Mutating a nanobody against mimivirus protein L905

The target is the Fe2OG dioxygenase domain of uncharacterized protein L905 from Acanthamoeba polyphaga mimivirus.

Target sequence: KPDQIIVNEYKPGEGLKPHFDRKDYYQNVIIGLSLGSGTIMEFYKNKPIPEKKKIYIPPRSLYIIKDDARYIWKHGIPPRKYDEINGKKIPRETRISITFRNVI

Starting nanobody, numbered sequentially along the chain: EVQLVESGGGLVQPGGSLRLSCAASGFTFKNYQMSWVRQAPGKGLEWIGRIWDYGFFLFNPSLKSLVTISRDNSKNTLYLQMNSLRAEDTATYYCARDIFVTQGFDYWGQGTTVTVSS

The two are predicted to dock like this:
């Protein structure tokens, strides 16, 4: 059961710089509900070998971040107005993100 | 060659539980996102959820309470645990290798059929 709920609105062109959710402030599991527009969440790590993974987050989806995705990979959302899918530009629209976390 | 083979389907009573397996071969399993998808008789495809081995899960919110998705990379196997099954959960269940960006799947299994009947 979460003890913190954060609602964020992302307009086209807005993003989230790659980061870890604070390890010393939040517990080990992050749950999110994505509403409105789809988006691309990117995961980045530098060790042992630099890697980037792109994951499509559809509208009306529930995601869970834990383990390596929580602690090894930074996550972010590129600040784009469009996502390119199979050579076609898919415009972003307003996205609402509801994040559920427990404070340590 | 990439192969995905589902198993574990069958007849189950309402309220019952069932664990489906998907044996994967022909690719580096741990490097791919994997999905479960289902199709009830006469209906379209319904996406259940996706797992990325590094601890990222994505679910259809209407089905999350019914299912648990897991994987065992040492056995190249994807699992779908279903609980509290209802007649409406009767469907053919497919595992699919998830391709990034378009929500498309490039390889599918043949499916395993689950029938929930009293």
């Amino acid at each position: 059961k979460p003890d913190q709920i954060i609602v964020n609105e992302y307009k086209p062109g807005e993003g989230l710089k790659p980061h870890f959710d604070r390890k010393d402030y939040y517990q080990n599991v992050i749950i999110g509900l994505s509403l409105g527009s789809g988006t691309i969440m990117e995961f980045y790590k530098n060790k042992p070998i630099p890697e980037k993974k792109k994951i499509y987050i559809p509208p009306r989806s529930l995601y869970i971040i834990k383990d390596d995705a929580r602690y090894i990979w930074k996550h972010g959302i590129p600040p784009r107005k469009y996502d390119e899918i199979n050579g076609k530009k898919i415009p972003r629209e307003t996205r609402i993100s509801i994040t559920f976390r427990n404070v340590i | 060659e990439v192969q995905l083979v589902e198993s574990g389907g069958g007849l189950v009573q309402p309220g019952g539980s069932l664990r489906l397996s998907c044996a994967a071969s022909g690719f580096t399993f741990k490097n791919y996102q994997m999905s479960w998808v289902r199709q009830a008789p006469g209906k379209g495809l319904e996406w259940i959820g996706r797992i990325w081995d590094y601890g990222f899960f994505l679910f259809n919110p209407s089905l999350k309470s019914l299912v648990t998705i897991s994987r065992d990379n040492s056995k190249n196997t994807l699992y779908l645990q279903m609980n509290s099954l209802r007649a409406e959960d009767t469907a053919t269940y497919y595992c699919a290798r998830d391709i990034f960006v378009t929500q498309g799947f490039d390889y599918w299994g043949q499916g395993t059929t689950v029938t929930v009947s009293s």

Every structure and change in binding described here is a computed prediction, not a measurement.

W52Y with V101L: a better predicted binder. In CDR2, Tyr52 keeps an aromatic ring against target Ile55. In CDR3, the longer Leu101 reaches target Lys54 and Ile55, whereas valine met target Ile85. Nearby, binder Phe100 eases away from target Lys54, and binder Thr102 leaves target Ile85. Fuller cover of the nonpolar Ile55 may explain the gain, but neither mutation can be credited alone. This variant becomes the template, the design on which further trials build.

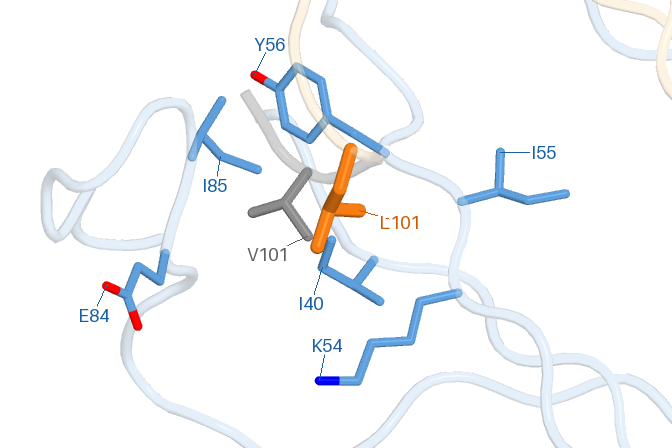
V101L near target Lys54, Ile55 and Ile85, with the old side chain gray, the new one orange and target residues blue. Here and below, any dashes link polar atoms that lie close in one sampled model; the description keeps to bonds found in a majority of the models.

In the predictions, F56K appears to compromise binding severely. The binder's Phe56, in CDR2, sits in a hydrophobic cluster that includes target Phe43, Ile55, Ile57, Tyr63 and Ile65. With lysine there, no reliable complex emerges, probably because a charge is costly to bury among these side chains.

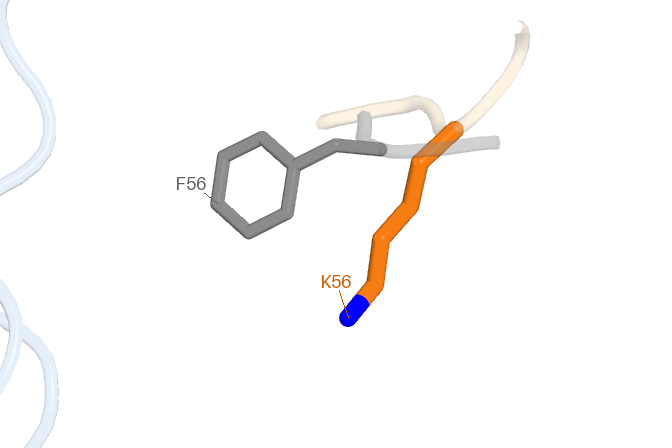
F56K, with the old binder laid onto the new pose and no target residue near enough to draw.

The binder carrying G55S is predicted to underperform the template. Serine preserves this CDR2 position's backbone hydrogen bond to target Lys66 and adds packing against it, so lost contacts are not the explanation. The loop may need a backbone shape that glycine adopts more easily.

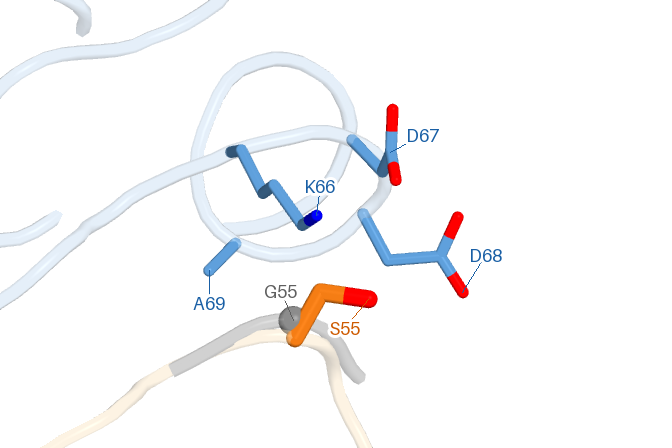
G55S beside target Lys66, Asp67, Asp68 and Ala69.

The G55Y mutation is expected to leave the nanobody far less able to bind. Glycine's backbone pairs with target Lys66, but the tyrosine variant cannot be placed with confidence. A bulky ring may add crowding to the loss of glycine's flexibility. The template keeps Gly55.

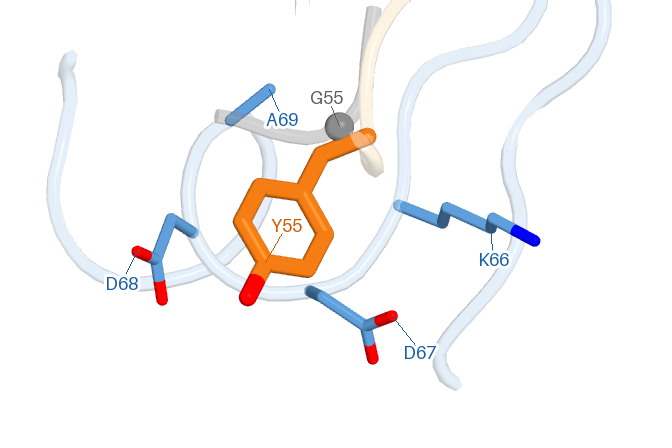
G55Y with target Lys66 through Ala69.

F100Y: a better binder, as modelled. Both the old and the new CDR3 ring only graze target Lys54, so the contacts do not explain the gain, although a hydroxyl might suit a position that is little covered by the target. Tyr100 joins the template.

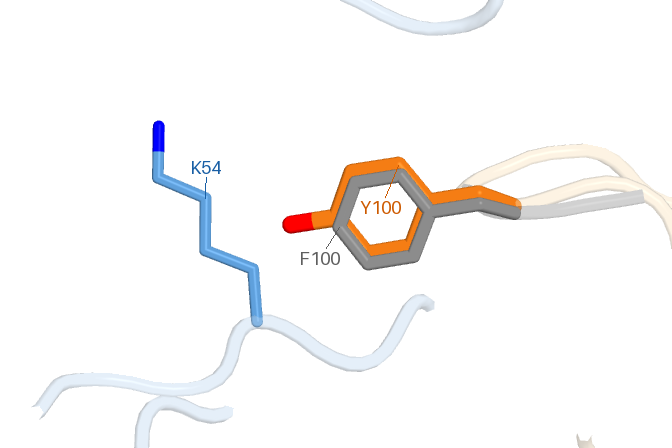
F100Y near target Lys54.

By the calculations, Y54W appears to boost binding. Like tyrosine, the CDR2 tryptophan lies against target Phe43, Lys53, Ile55, Ala69 and Trp73. It keeps the backbone hydrogen bond to target Ala69 but drops the one to Asp68. Binder Phe56 also loses target Met41, and binder Lys64 loses target Ile64. The broader ring presumably fills this mostly nonpolar site well enough to outweigh those losses. Trp54 is carried forward.

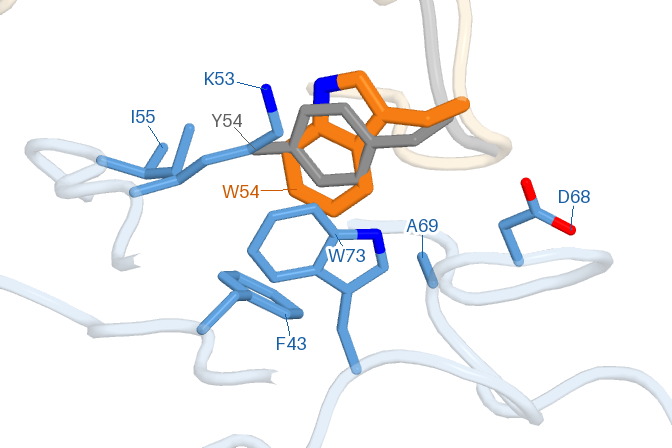
Y54W among target Phe43, Lys53, Ile55, Asp68, Ala69 and Trp73.

With F56I, the binder falls short of the template in predicted binding. Isoleucine still touches target Phe43, Ile55 and Ile65 and picks up Ala69, but no longer reaches Ile57 or Tyr63. Binder Leu58 and Phe59 lose their packing against target Pro58 and Leu62, respectively. Hydrophobicity alone seems insufficient without the ring's reach and flat shape.

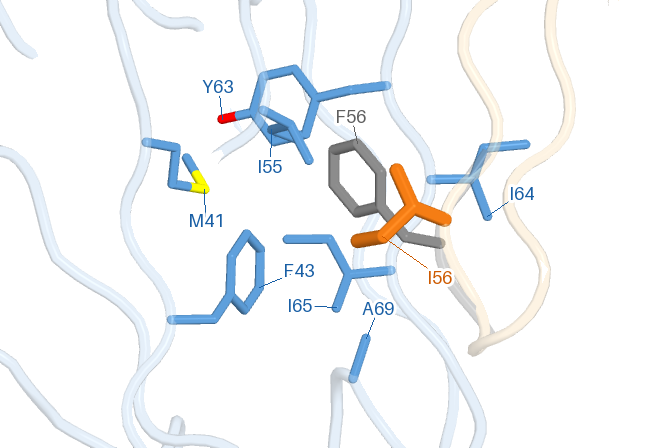
F56I among target Phe43, Ile55, Tyr63, Ile65 and Ala69.

The L58F variant is predicted to be much less able to bind. Leucine at this CDR2 position touches target Pro58 and Tyr63, and phenylalanine adds Ile55, Ile57 and Ser61. However, binder Phe59 loses its packing with target Leu62, and the binder's framework Pro61 loses target Leu33 and Arg60. The larger ring may wedge its neighbours away, so extra contacts at one position can mislead.

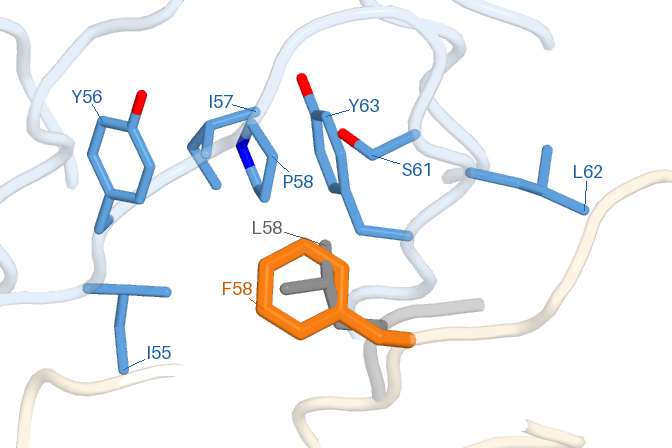
L58F with target Ile55, Ile57, Pro58, Ser61 and Tyr63.

Q103Y: a worse predicted binder. The CDR3 glutamine rests against target Tyr56, and tyrosine keeps that contact while extending to target Pro58. Nothing in these contacts accounts for the decline. The template retains Gln103.

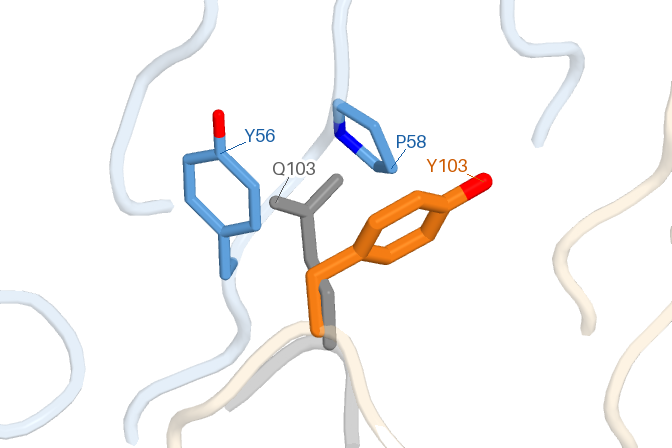
Q103Y beside target Tyr56 and Pro58.

According to the modelling, Y52R appears to weaken binding greatly. The template's tyrosine leans on target Ile55, while the arginine variant has no dependable bound arrangement. A flexible, charged side chain is probably a poor substitute for a ring against this nonpolar residue.

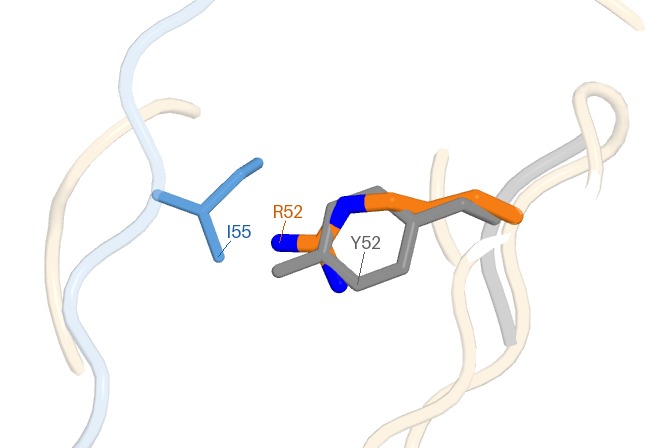
Y52R with target Ile55.

The binder carrying Y52A is computed to trail the template by a wide margin. Alanine gives up target Ile55 and makes no lasting contact, and binder Phe59 loses its packing against target Leu62. Binder Trp54 regains its backbone hydrogen bond to target Asp68, and binder Tyr100 now hydrogen bonds to target Lys53 and touches Ile55. These additions apparently cannot replace the missing ring.

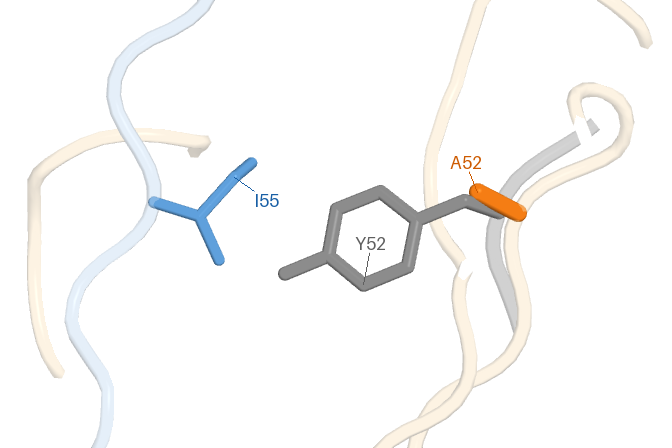
Y52A with target Ile55.

F57Y is expected to leave the nanobody about as able to bind as before. Either ring at this CDR2 position lies against target Ile64 and Lys66, with a backbone hydrogen bond to Ile64. The hydroxyl seems to be tolerated without adding anything, and Phe57 stays in the template.

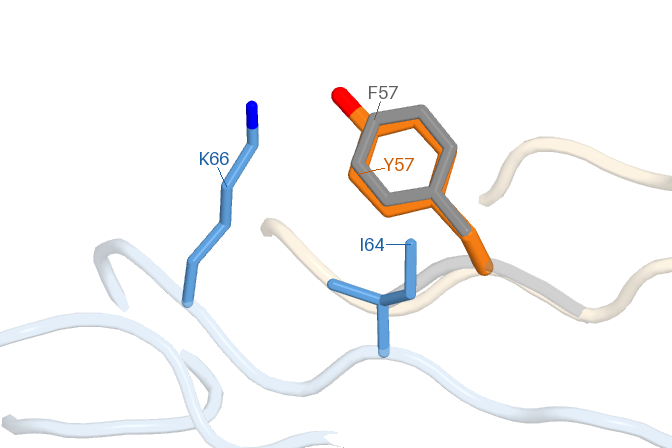
F57Y beside target Ile64 and Lys66.

G55E: a weaker binder by prediction. Glutamate keeps the backbone hydrogen bond to target Lys66 and adds packing against Lys66 and Asp67, but brings its negative charge close to target Asp67 and Asp68. That repulsion, along with the loss of glycine's flexibility, may outweigh gains elsewhere, including a salt bridge from binder Asp53 to target Lys53.

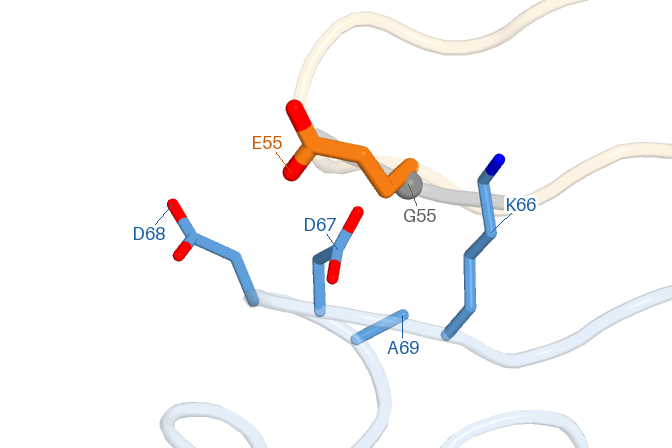
G55E near target Lys66, Asp67, Asp68 and Ala69.

In the calculations, F56Y appears to impair binding severely. Phenylalanine nestles in the target's hydrophobic cluster, yet one added hydroxyl leaves the binder without a trustworthy placement. The site probably lacks either room or a hydrogen bonding partner for it, whereas the same mutation is tolerated one residue along.

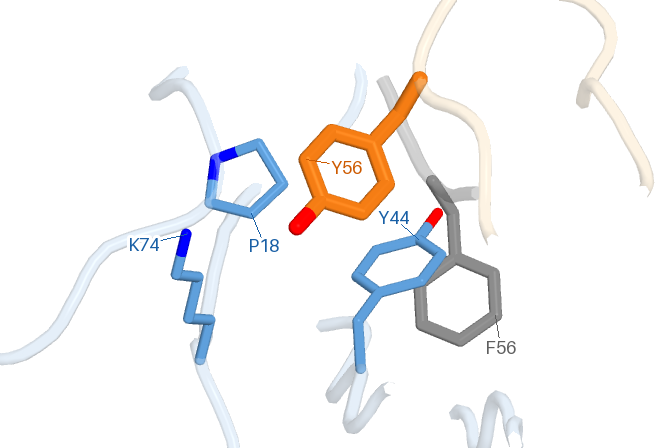
F56Y, with the old binder laid onto the new pose and target Pro18, Tyr44 and Lys74 drawn.

With F56R, the binder is predicted to fall far behind the template. No credible complex is obtained once arginine replaces the ring in the hydrophobic cluster. As with lysine, the likely cause is a charge in nonpolar surroundings.

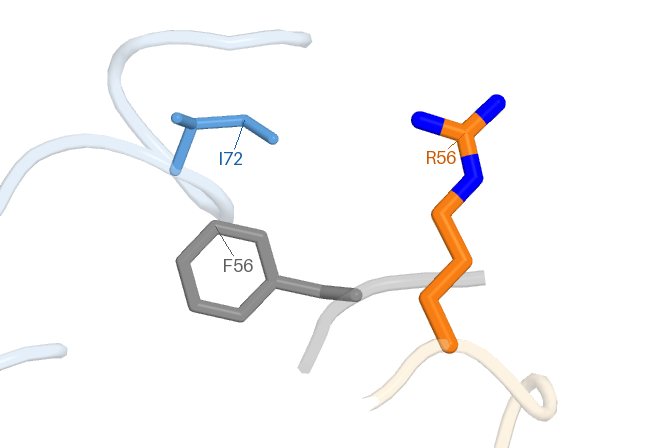
F56R, with the old binder laid onto the new pose and target Ile72 drawn.

Together, G55L and F57I are expected to leave the nanobody much less able to bind. Binder Leu55 touches target Asp67 and Asp68 but lacks glycine's backbone hydrogen bond to Lys66. Binder Ile57 holds on to target Ile64 and loses Lys66. The salt bridge from binder Asp53 appears again, while binder Leu58 and Pro61 shed contacts. This trial cannot separate the effects of the two mutations.

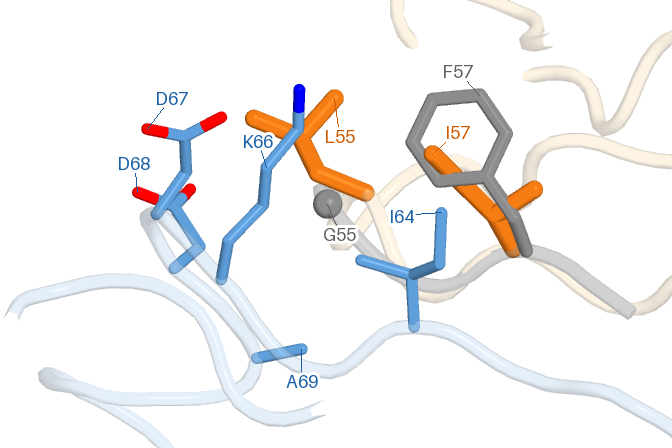
G55L and F57I with target Ile64, Lys66, Asp67 and Asp68.

Y52I: a poorer binder, as computed. Isoleucine still meets target Ile55, while binder Phe56 gains target Met41 and binder Leu58 gains target Ile57, so the contacts alone do not explain the drop. The penalty is milder than with alanine or arginine, suggesting that nonpolar bulk partly substitutes for an aromatic face.

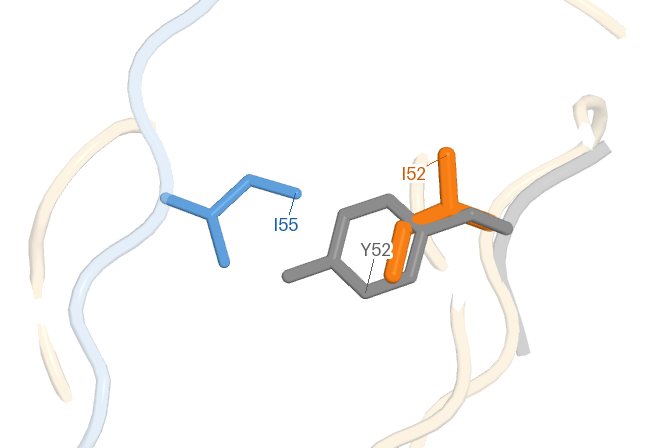
Y52I beside target Ile55.

As modelled, F57I alone appears to compromise binding badly. The backbone hydrogen bond to target Ile64 survives, but the packing against Ile64 and Lys66 disappears, and binder Gln103 parts from target Tyr56. A short, branched side chain probably cannot span the surface that a ring covers. This mutation could by itself account for the large loss when paired with G55L.

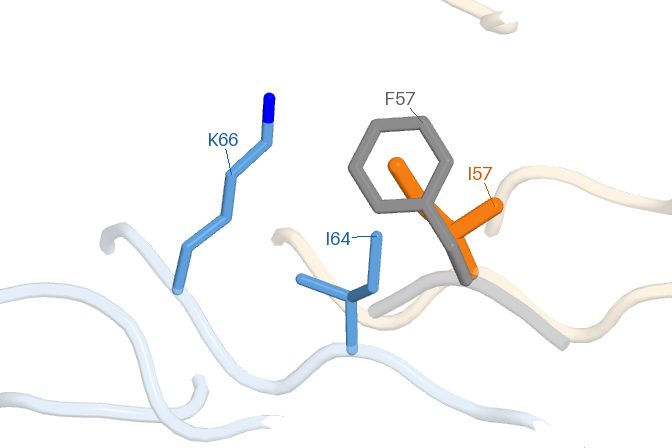
F57I with target Ile64 and Lys66.

The binder carrying W54L and F57W is predicted to underperform the template substantially. Binder Leu54 keeps target Phe43, Ala69 and Trp73 but loses Lys53 and Ile55. Binder Trp57 has the same partners as phenylalanine, and binder Asp53 gains a salt bridge to target Lys53. An underfilled site around Leu54 is a plausible cause, though the bulk of Trp57 may also matter. Neither mutation is kept.

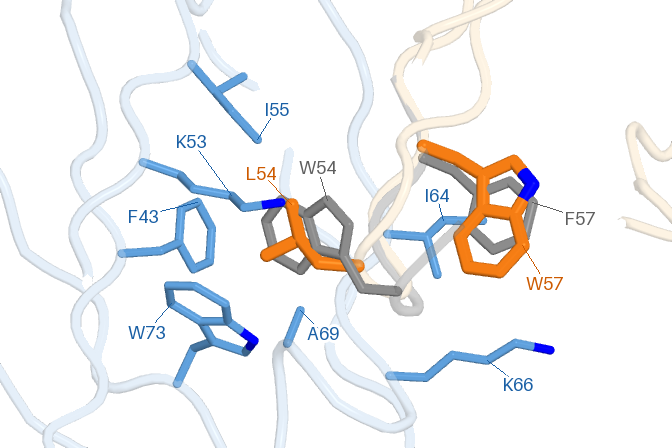
W54L and F57W among target Phe43, Lys53, Ile55, Ile64, Lys66 and Trp73.

The best design in the series carries W52Y, Y54W, F100Y and V101L. It is predicted to bind far better than the starting nanobody, and its interface is modelled with confidence.

Final sequence: EVQLVESGGGLVQPGGSLRLSCAASGFTFKNYQMSWVRQAPGKGLEWIGRIYDWGFFLFNPSLKSLVTISRDNSKNTLYLQMNSLRAEDTATYYCARDIYLTQGFDYWGQGTTVTVSS

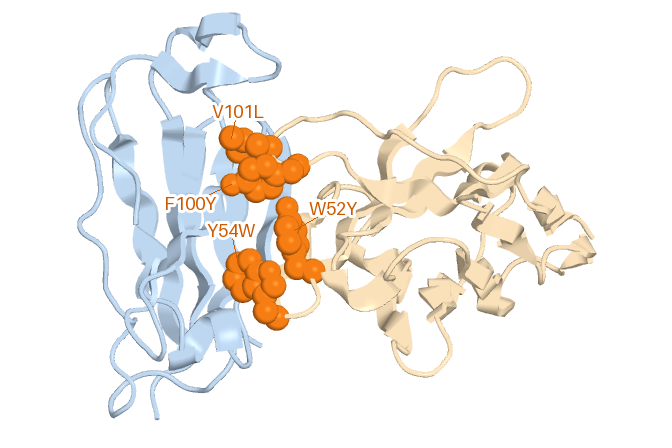
The whole final complex, with the target pale blue, the binder pale orange and side chains that differ from the start as orange spheres.

The predictions favor an interface carried by CDR2, where binder Trp54, Gly55, Phe57 and Phe59 form backbone hydrogen bonds with target Ala69, Lys66, Ile64 and Leu62, respectively. Along this stretch of the binder, they prefer an aromatic ring at 52, tryptophan at 54, glycine at 55, phenylalanine at 56 for the hydrophobic cluster, phenylalanine or tyrosine at 57, and leucine at 58. In CDR3, they favor Tyr100 and Gln103, with Leu101 supported only in combination with Tyr52.

They argue against positive charge at binder positions 52 and 56, a hydroxyl at 56, replacing Gly55, enlarging Leu58 to a ring, and trading the rings at 52, 56 or 57 for smaller aliphatic side chains. The favored designs keep the backbone pairing and fit each nonpolar site without displacing neighbouring residues.